Designing a minibinder against a DUF7716 protein

The target is a DUF7716 domain-containing protein from Burkholderiales.

Target sequence: MKTYRSVQDLLDELDSLDWDSALFVDHRAWMADPWHAEILLLEGDDELEDVAPGTHLPKIAKSRNMRQLFDMQTFRGIVEFERRRNSTASLADIVFAVNYYREMDDFYDPQD

Starting binder sequence: MSKKERAKALKELLAKLKERFEATPDDELKEALKEIMEEVLEARGEDDPGLVELVEEIRREIEEKPSPYAIRRNFERFKLQVPRRIHQ

All structures and outcomes described here are predictions from a model, and none has been checked by experiment.

The starting design is our first template. Arg84, in the binder's fourth helix, rests against target Phe107, so what does the aromatic mutation R84F do? Predicted affinity is much lower. The new ring touches target Phe81, Arg84 and Phe107, but binder Pro83 loses contact with target Asp106. The extra packing apparently cannot make up for the loss of a flexible, charged side chain.

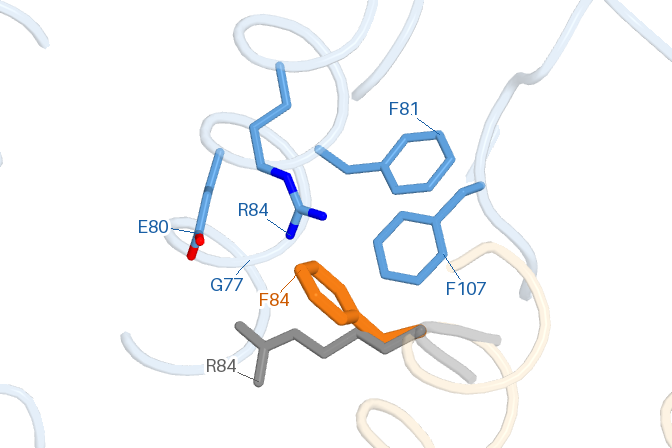
R84F near target Glu80, Phe81, Arg84 and Phe107, with the old side chain in gray, the new one in orange and target residues in blue. Each close-up shows one of several predicted models, with close polar atoms joined by dashes; a bond that most other predictions lack is treated as absent in the text.

How does R84Q fare, putting a neutral polar side chain beside target Phe107 in place of the arginine? It is a much poorer predicted binder, with no reliable placement on the target. Since both glutamine and phenylalanine fall short, arginine's length and charge probably matter.

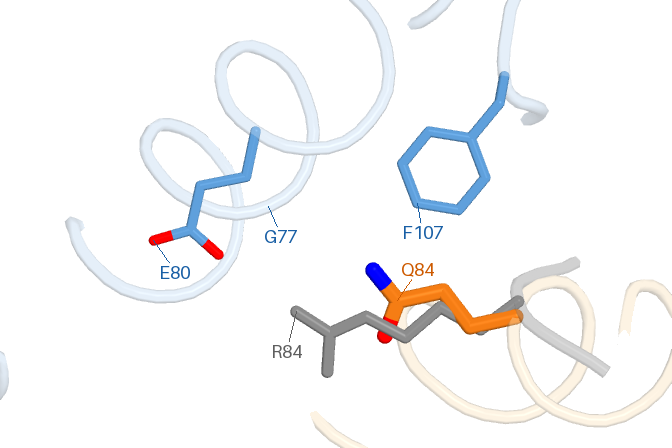
R84Q with target Gly77, Glu80 and Phe107.

In the same helix, binder Arg73 lies against target Trp19 and Asp20. What follows from R73P? The result is a large predicted loss, and the complex has no dependable arrangement. Proline cannot donate a backbone hydrogen bond, so it likely distorts the helix that carries most of the interface.

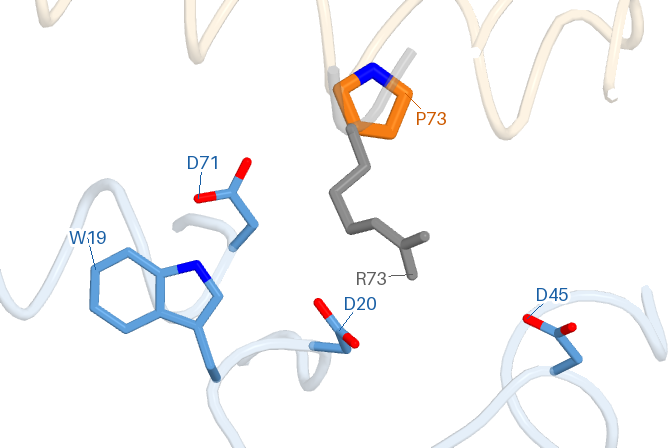
R73P with target Trp19, Asp20, Asp45 and Asp71.

Lys11, in the binder's first helix, forms a salt bridge with target Asp106. What if K11G removes the side chain? Predicted binding is far weaker, and the binder's position becomes uncertain. Glycine gives up the charge pair and may also loosen the helix.

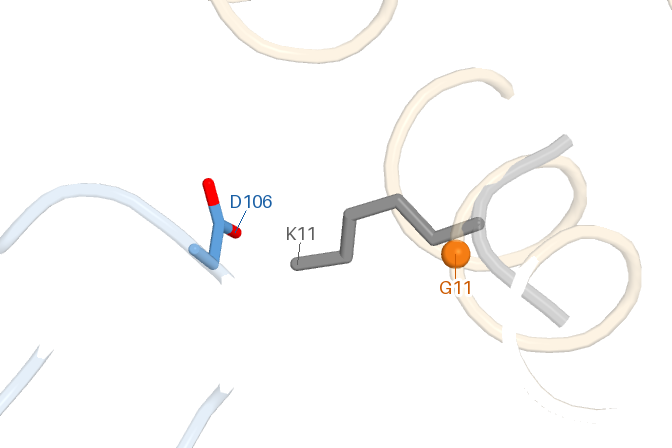
K11G with target Asp106.

Binder Glu76, in the fourth helix, sits close to another negative charge, target Asp71. What does reversing its charge with E76K do? The mutation is expected to reduce affinity sharply, and no convincing complex emerges. The contacts do not explain this. One possibility is that the glutamate balances the binder's own nearby arginines and lysines.

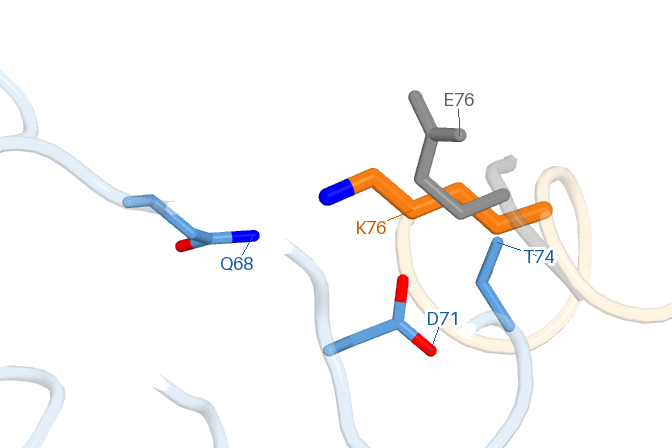
E76K with target Gln68, Asp71 and Thr74.

Glu61, in the binder's third helix, only grazes target Trp19. How does the hydrophobic mutation E61L compare? Predicted affinity is lower. Leucine finds no lasting target contact, and although binder Leu80 gains contact with target Gln73, binder Lys79 loses its salt bridge to target Asp105. The cost seems to be indirect, perhaps through a small shift in how the binder sits.

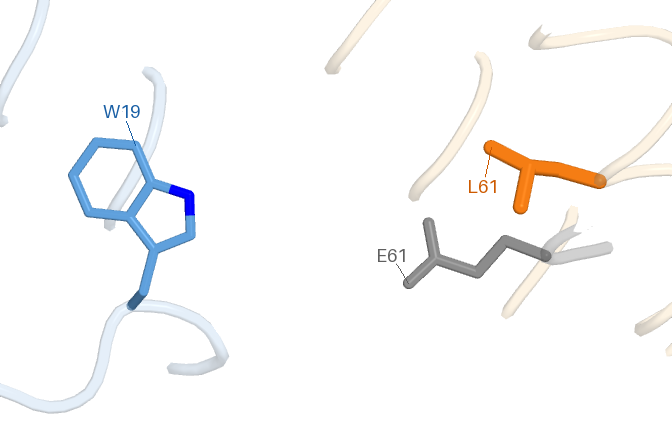
E61L with target Trp19.

Thr24 lies in a binder loop and makes no consistent contact with the target. What comes of trimming a methyl group with T24S? This is a better predicted binder, and it becomes the template. Serine also stays clear of the target, but binder Arg84 now forms a salt bridge with target Glu80. A subtle adjustment of the fold may be responsible, though the contacts do not show how.

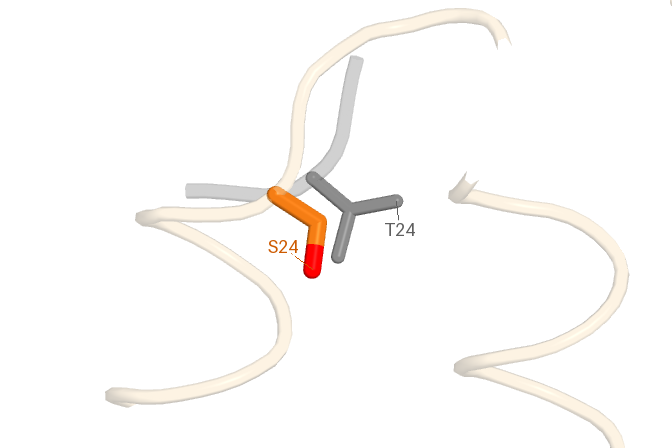
T24S, with no target residue near enough to be drawn.

Binder Arg72, in the fourth helix, lies against target His56 and hydrogen bonds to it. What happens with R72L? Predicted binding is much weaker, and the model cannot place the binder with confidence. Leucine is shorter and has no polar group, so the lost hydrogen bond is a likely cause.

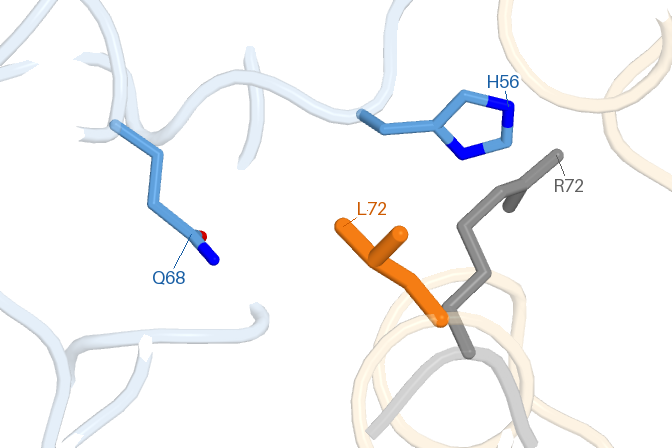
R72L with target His56 and Gln68.

Back in the first helix, binder Lys18 packs against target Asp105 and forms a salt bridge with it. Where does K18I leave the design? It is a far poorer predicted binder, without a well-defined binding position. Isoleucine offers nothing to a carboxylate, which suggests that this acidic target loop needs its positive partner.

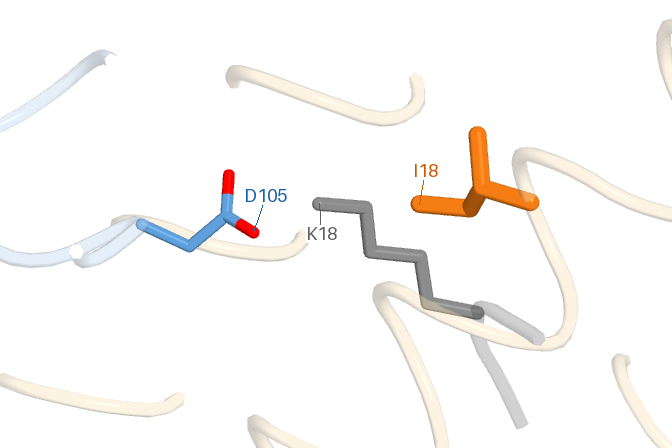
K18I with target Asp105, the variant overlaid on the template's pose.

Binder Leu80, midway along the fourth helix, nestles against target Thr74, Tyr101 and Phe107. What is the effect of L80N, similar in size but polar? Predicted affinity is far lower, and the docking becomes unreliable. An amide is probably a poor match for this largely hydrophobic patch, where it would be hard to satisfy with hydrogen bonds.

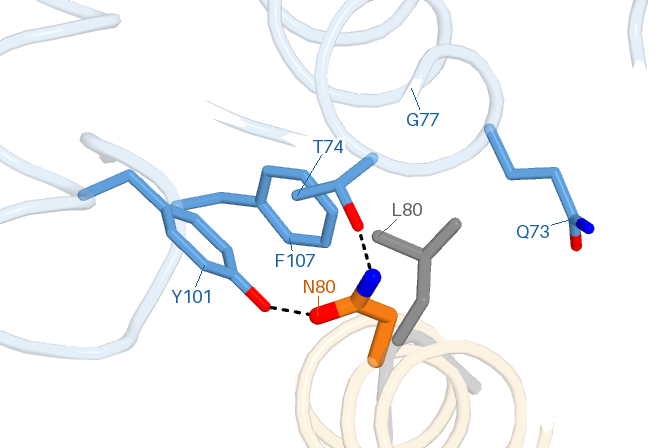
L80N with target Gln73, Thr74, Gly77, Tyr101 and Phe107.

This step returns to binder Glu76, still near target Asp71. How does arginine behave there, in E76R? It brings a large predicted loss, again with no trustworthy complex. Both positive replacements fare badly, so a nearby like charge is not enough reason to reverse a residue's charge.

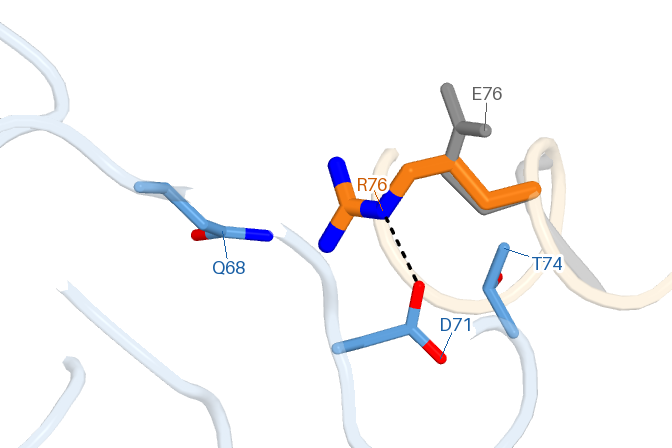
E76R with target Gln68, Asp71 and Thr74.

What about L80M, which sets a flexible hydrophobic chain where binder Leu80 meets target Thr74, Tyr101 and Phe107? It is expected to reduce affinity, though less severely than asparagine. Methionine keeps target Thr74 and Phe107 and touches Gly77, but loses Tyr101. The patch seems to favor leucine's branched shape as well as its hydrophobicity.

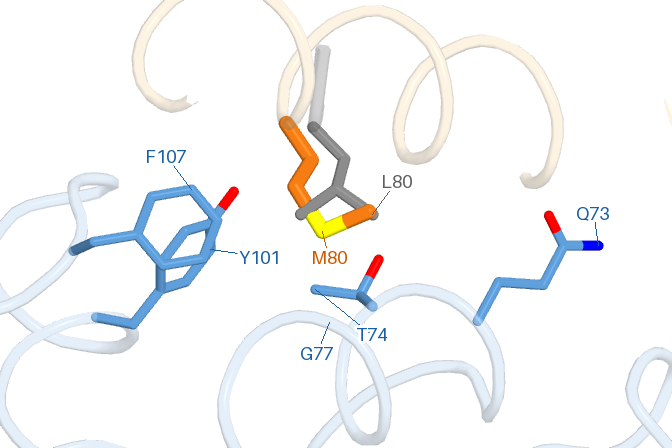
L80M with target Gln73, Thr74, Gly77, Tyr101 and Phe107.

In the current template, binder Arg84 pairs with target Glu80 as well as touching Phe107. What does R84F do in this setting? Predicted binding is once more far weaker. The ring meets target Phe81 and Phe107, but the salt bridge is gone, and packing is lost between binder Pro83 and target Asp106 and between binder His87 and target Asp109. The rigid ring may push this end of the helix out of position.

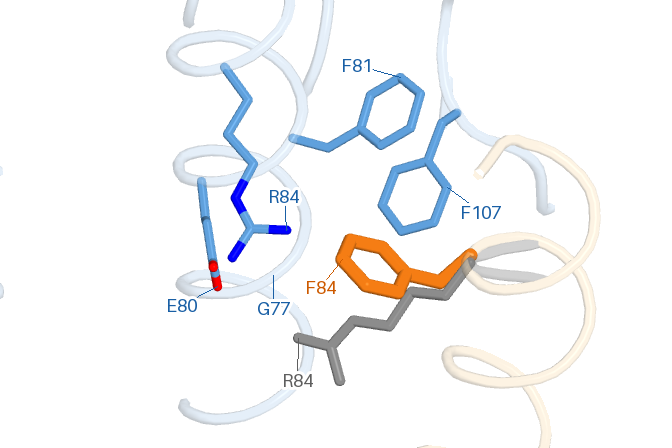
R84F on the Ser24 template, with target Glu80, Phe81, Arg84 and Phe107.

Binder Arg77, also in the fourth helix, leans on target Gln73. What does the shorter side chain of R77T give? It is a much poorer predicted binder. Threonine hydrogen bonds to target Gln73 and binder Lys79 gains packing against target Asp105, but binder Ser67 loses its hydrogen bond to target Glu49. Threonine's branching suits helices poorly, which may outweigh the new contacts.

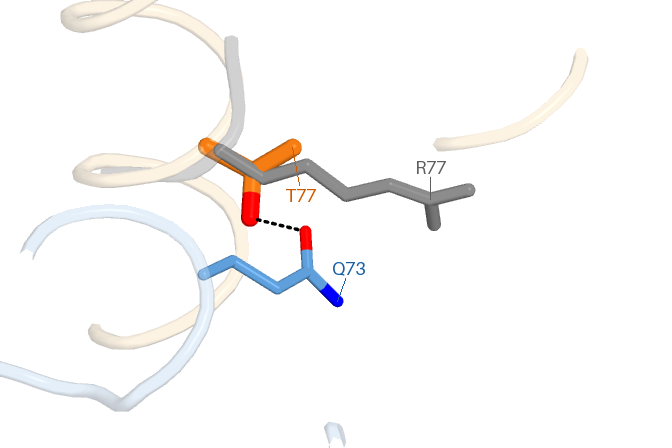
R77T with target Gln73.

Binder Pro83 sits late in the fourth helix, against target Asp106 and Phe107. How does P83N compare? Predicted affinity is much higher, and this design becomes the template. Asparagine keeps that packing and adds hydrogen bonds to target Tyr101 and the backbone of Asp105. Binder Lys79 now packs against target Asp105 and binder Leu80 against target Gly77, although binder Glu76 also nears the like charge of Asp105. The new hydrogen bonds probably help, and replacing proline may also make the helix more regular.

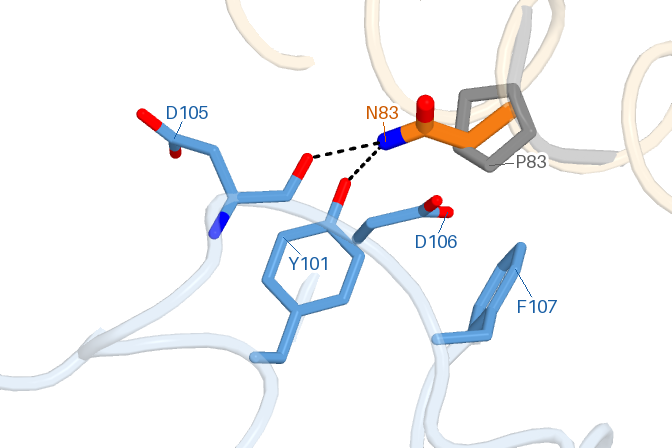
P83N with target Tyr101, Asp105, Asp106 and Phe107.

Binder Arg73 now forms a salt bridge with target Asp20 and touches Asp71. What does R73Y change? Predicted affinity is about the same, and the template keeps arginine. Tyrosine retains the contact with target Asp71 and gives up the salt bridge. That bridge appears dispensable, consistent with proline's earlier loss coming from the backbone.

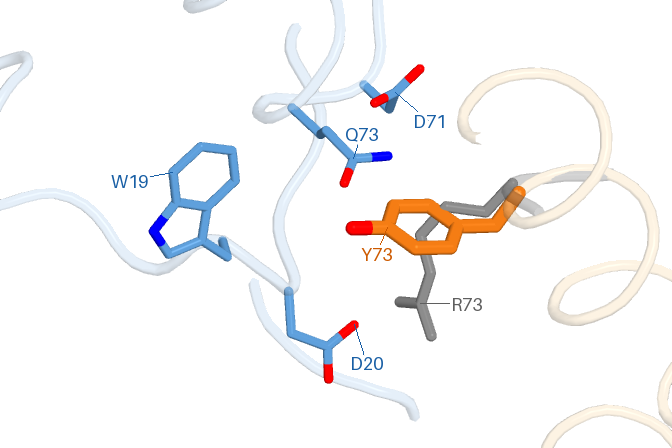
R73Y with target Trp19, Asp20, Asp71 and Gln73.

Near the start of the fourth helix, binder Tyr69 lies against target Leu48 and Glu49. What is the outcome of Y69R? Predicted binding is essentially unchanged, so tyrosine stays. Arginine preserves that packing and hydrogen bonds to target Gln68. Binder Glu76 no longer sits close to target Asp71, while binder His87 loses a hydrogen bond to target Asp112. These changes may roughly cancel.

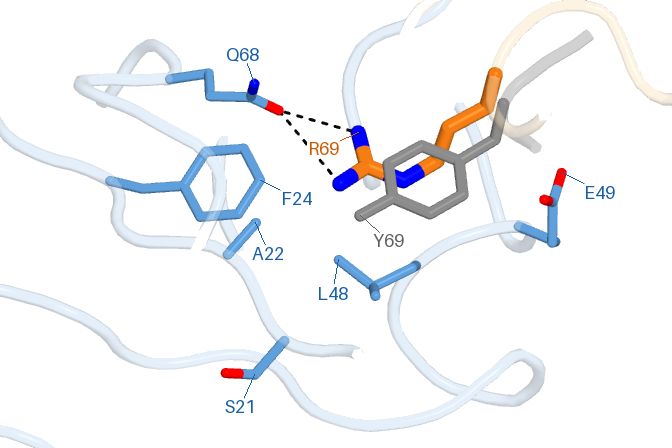
Y69R with target Leu48, Glu49 and Gln68.

The best design carries T24S and P83N. It is a far better predicted binder than the starting design, and its interface is modelled with confidence.

Final binder sequence: MSKKERAKALKELLAKLKERFEASPDDELKEALKEIMEEVLEARGEDDPGLVELVEEIRREIEEKPSPYAIRRNFERFKLQVNRRIHQ

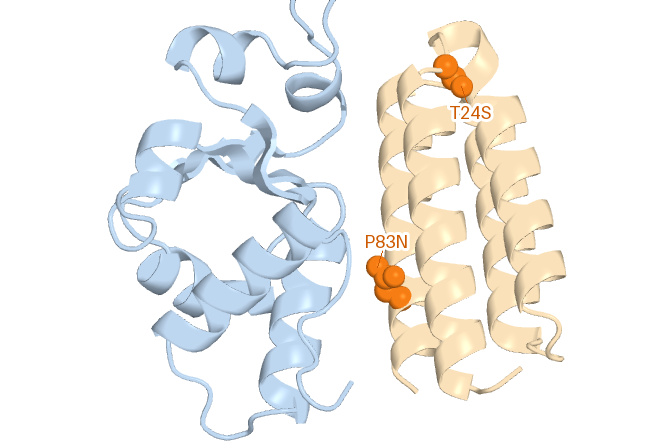
The whole final complex, with the target in pale blue, the binder in pale orange and the side chains that differ from the start as orange spheres.

What does this target want from a binder? The predictions favor an intact fourth helix with leucine at binder position 80, packed against target Thr74, Tyr101 and Phe107, and asparagine at 83, hydrogen bonding to target Tyr101 and the Asp105 backbone. Around this center they favor long, positive side chains on the binder: Lys11 for target Asp106, Lys18 for Asp105, Arg84 for Glu80 and Phe107, Arg72 for His56 and Arg77 for Gln73. Binder Lys79 and His87 also engage the target's acidic loop, though neither is mutated here. Binder positions 69 and 73 accept either tyrosine or arginine, and serine is preferred to threonine at 24, away from the interface.

The predictions argue against proline at binder positions 73 and 83, a polar or unbranched replacement for Leu80, leucine at 61, and neutral replacements for the lysines and arginines at 11, 18, 72, 77 and 84. They also disfavor a positive charge at binder position 76, however acidic the neighboring target surface looks.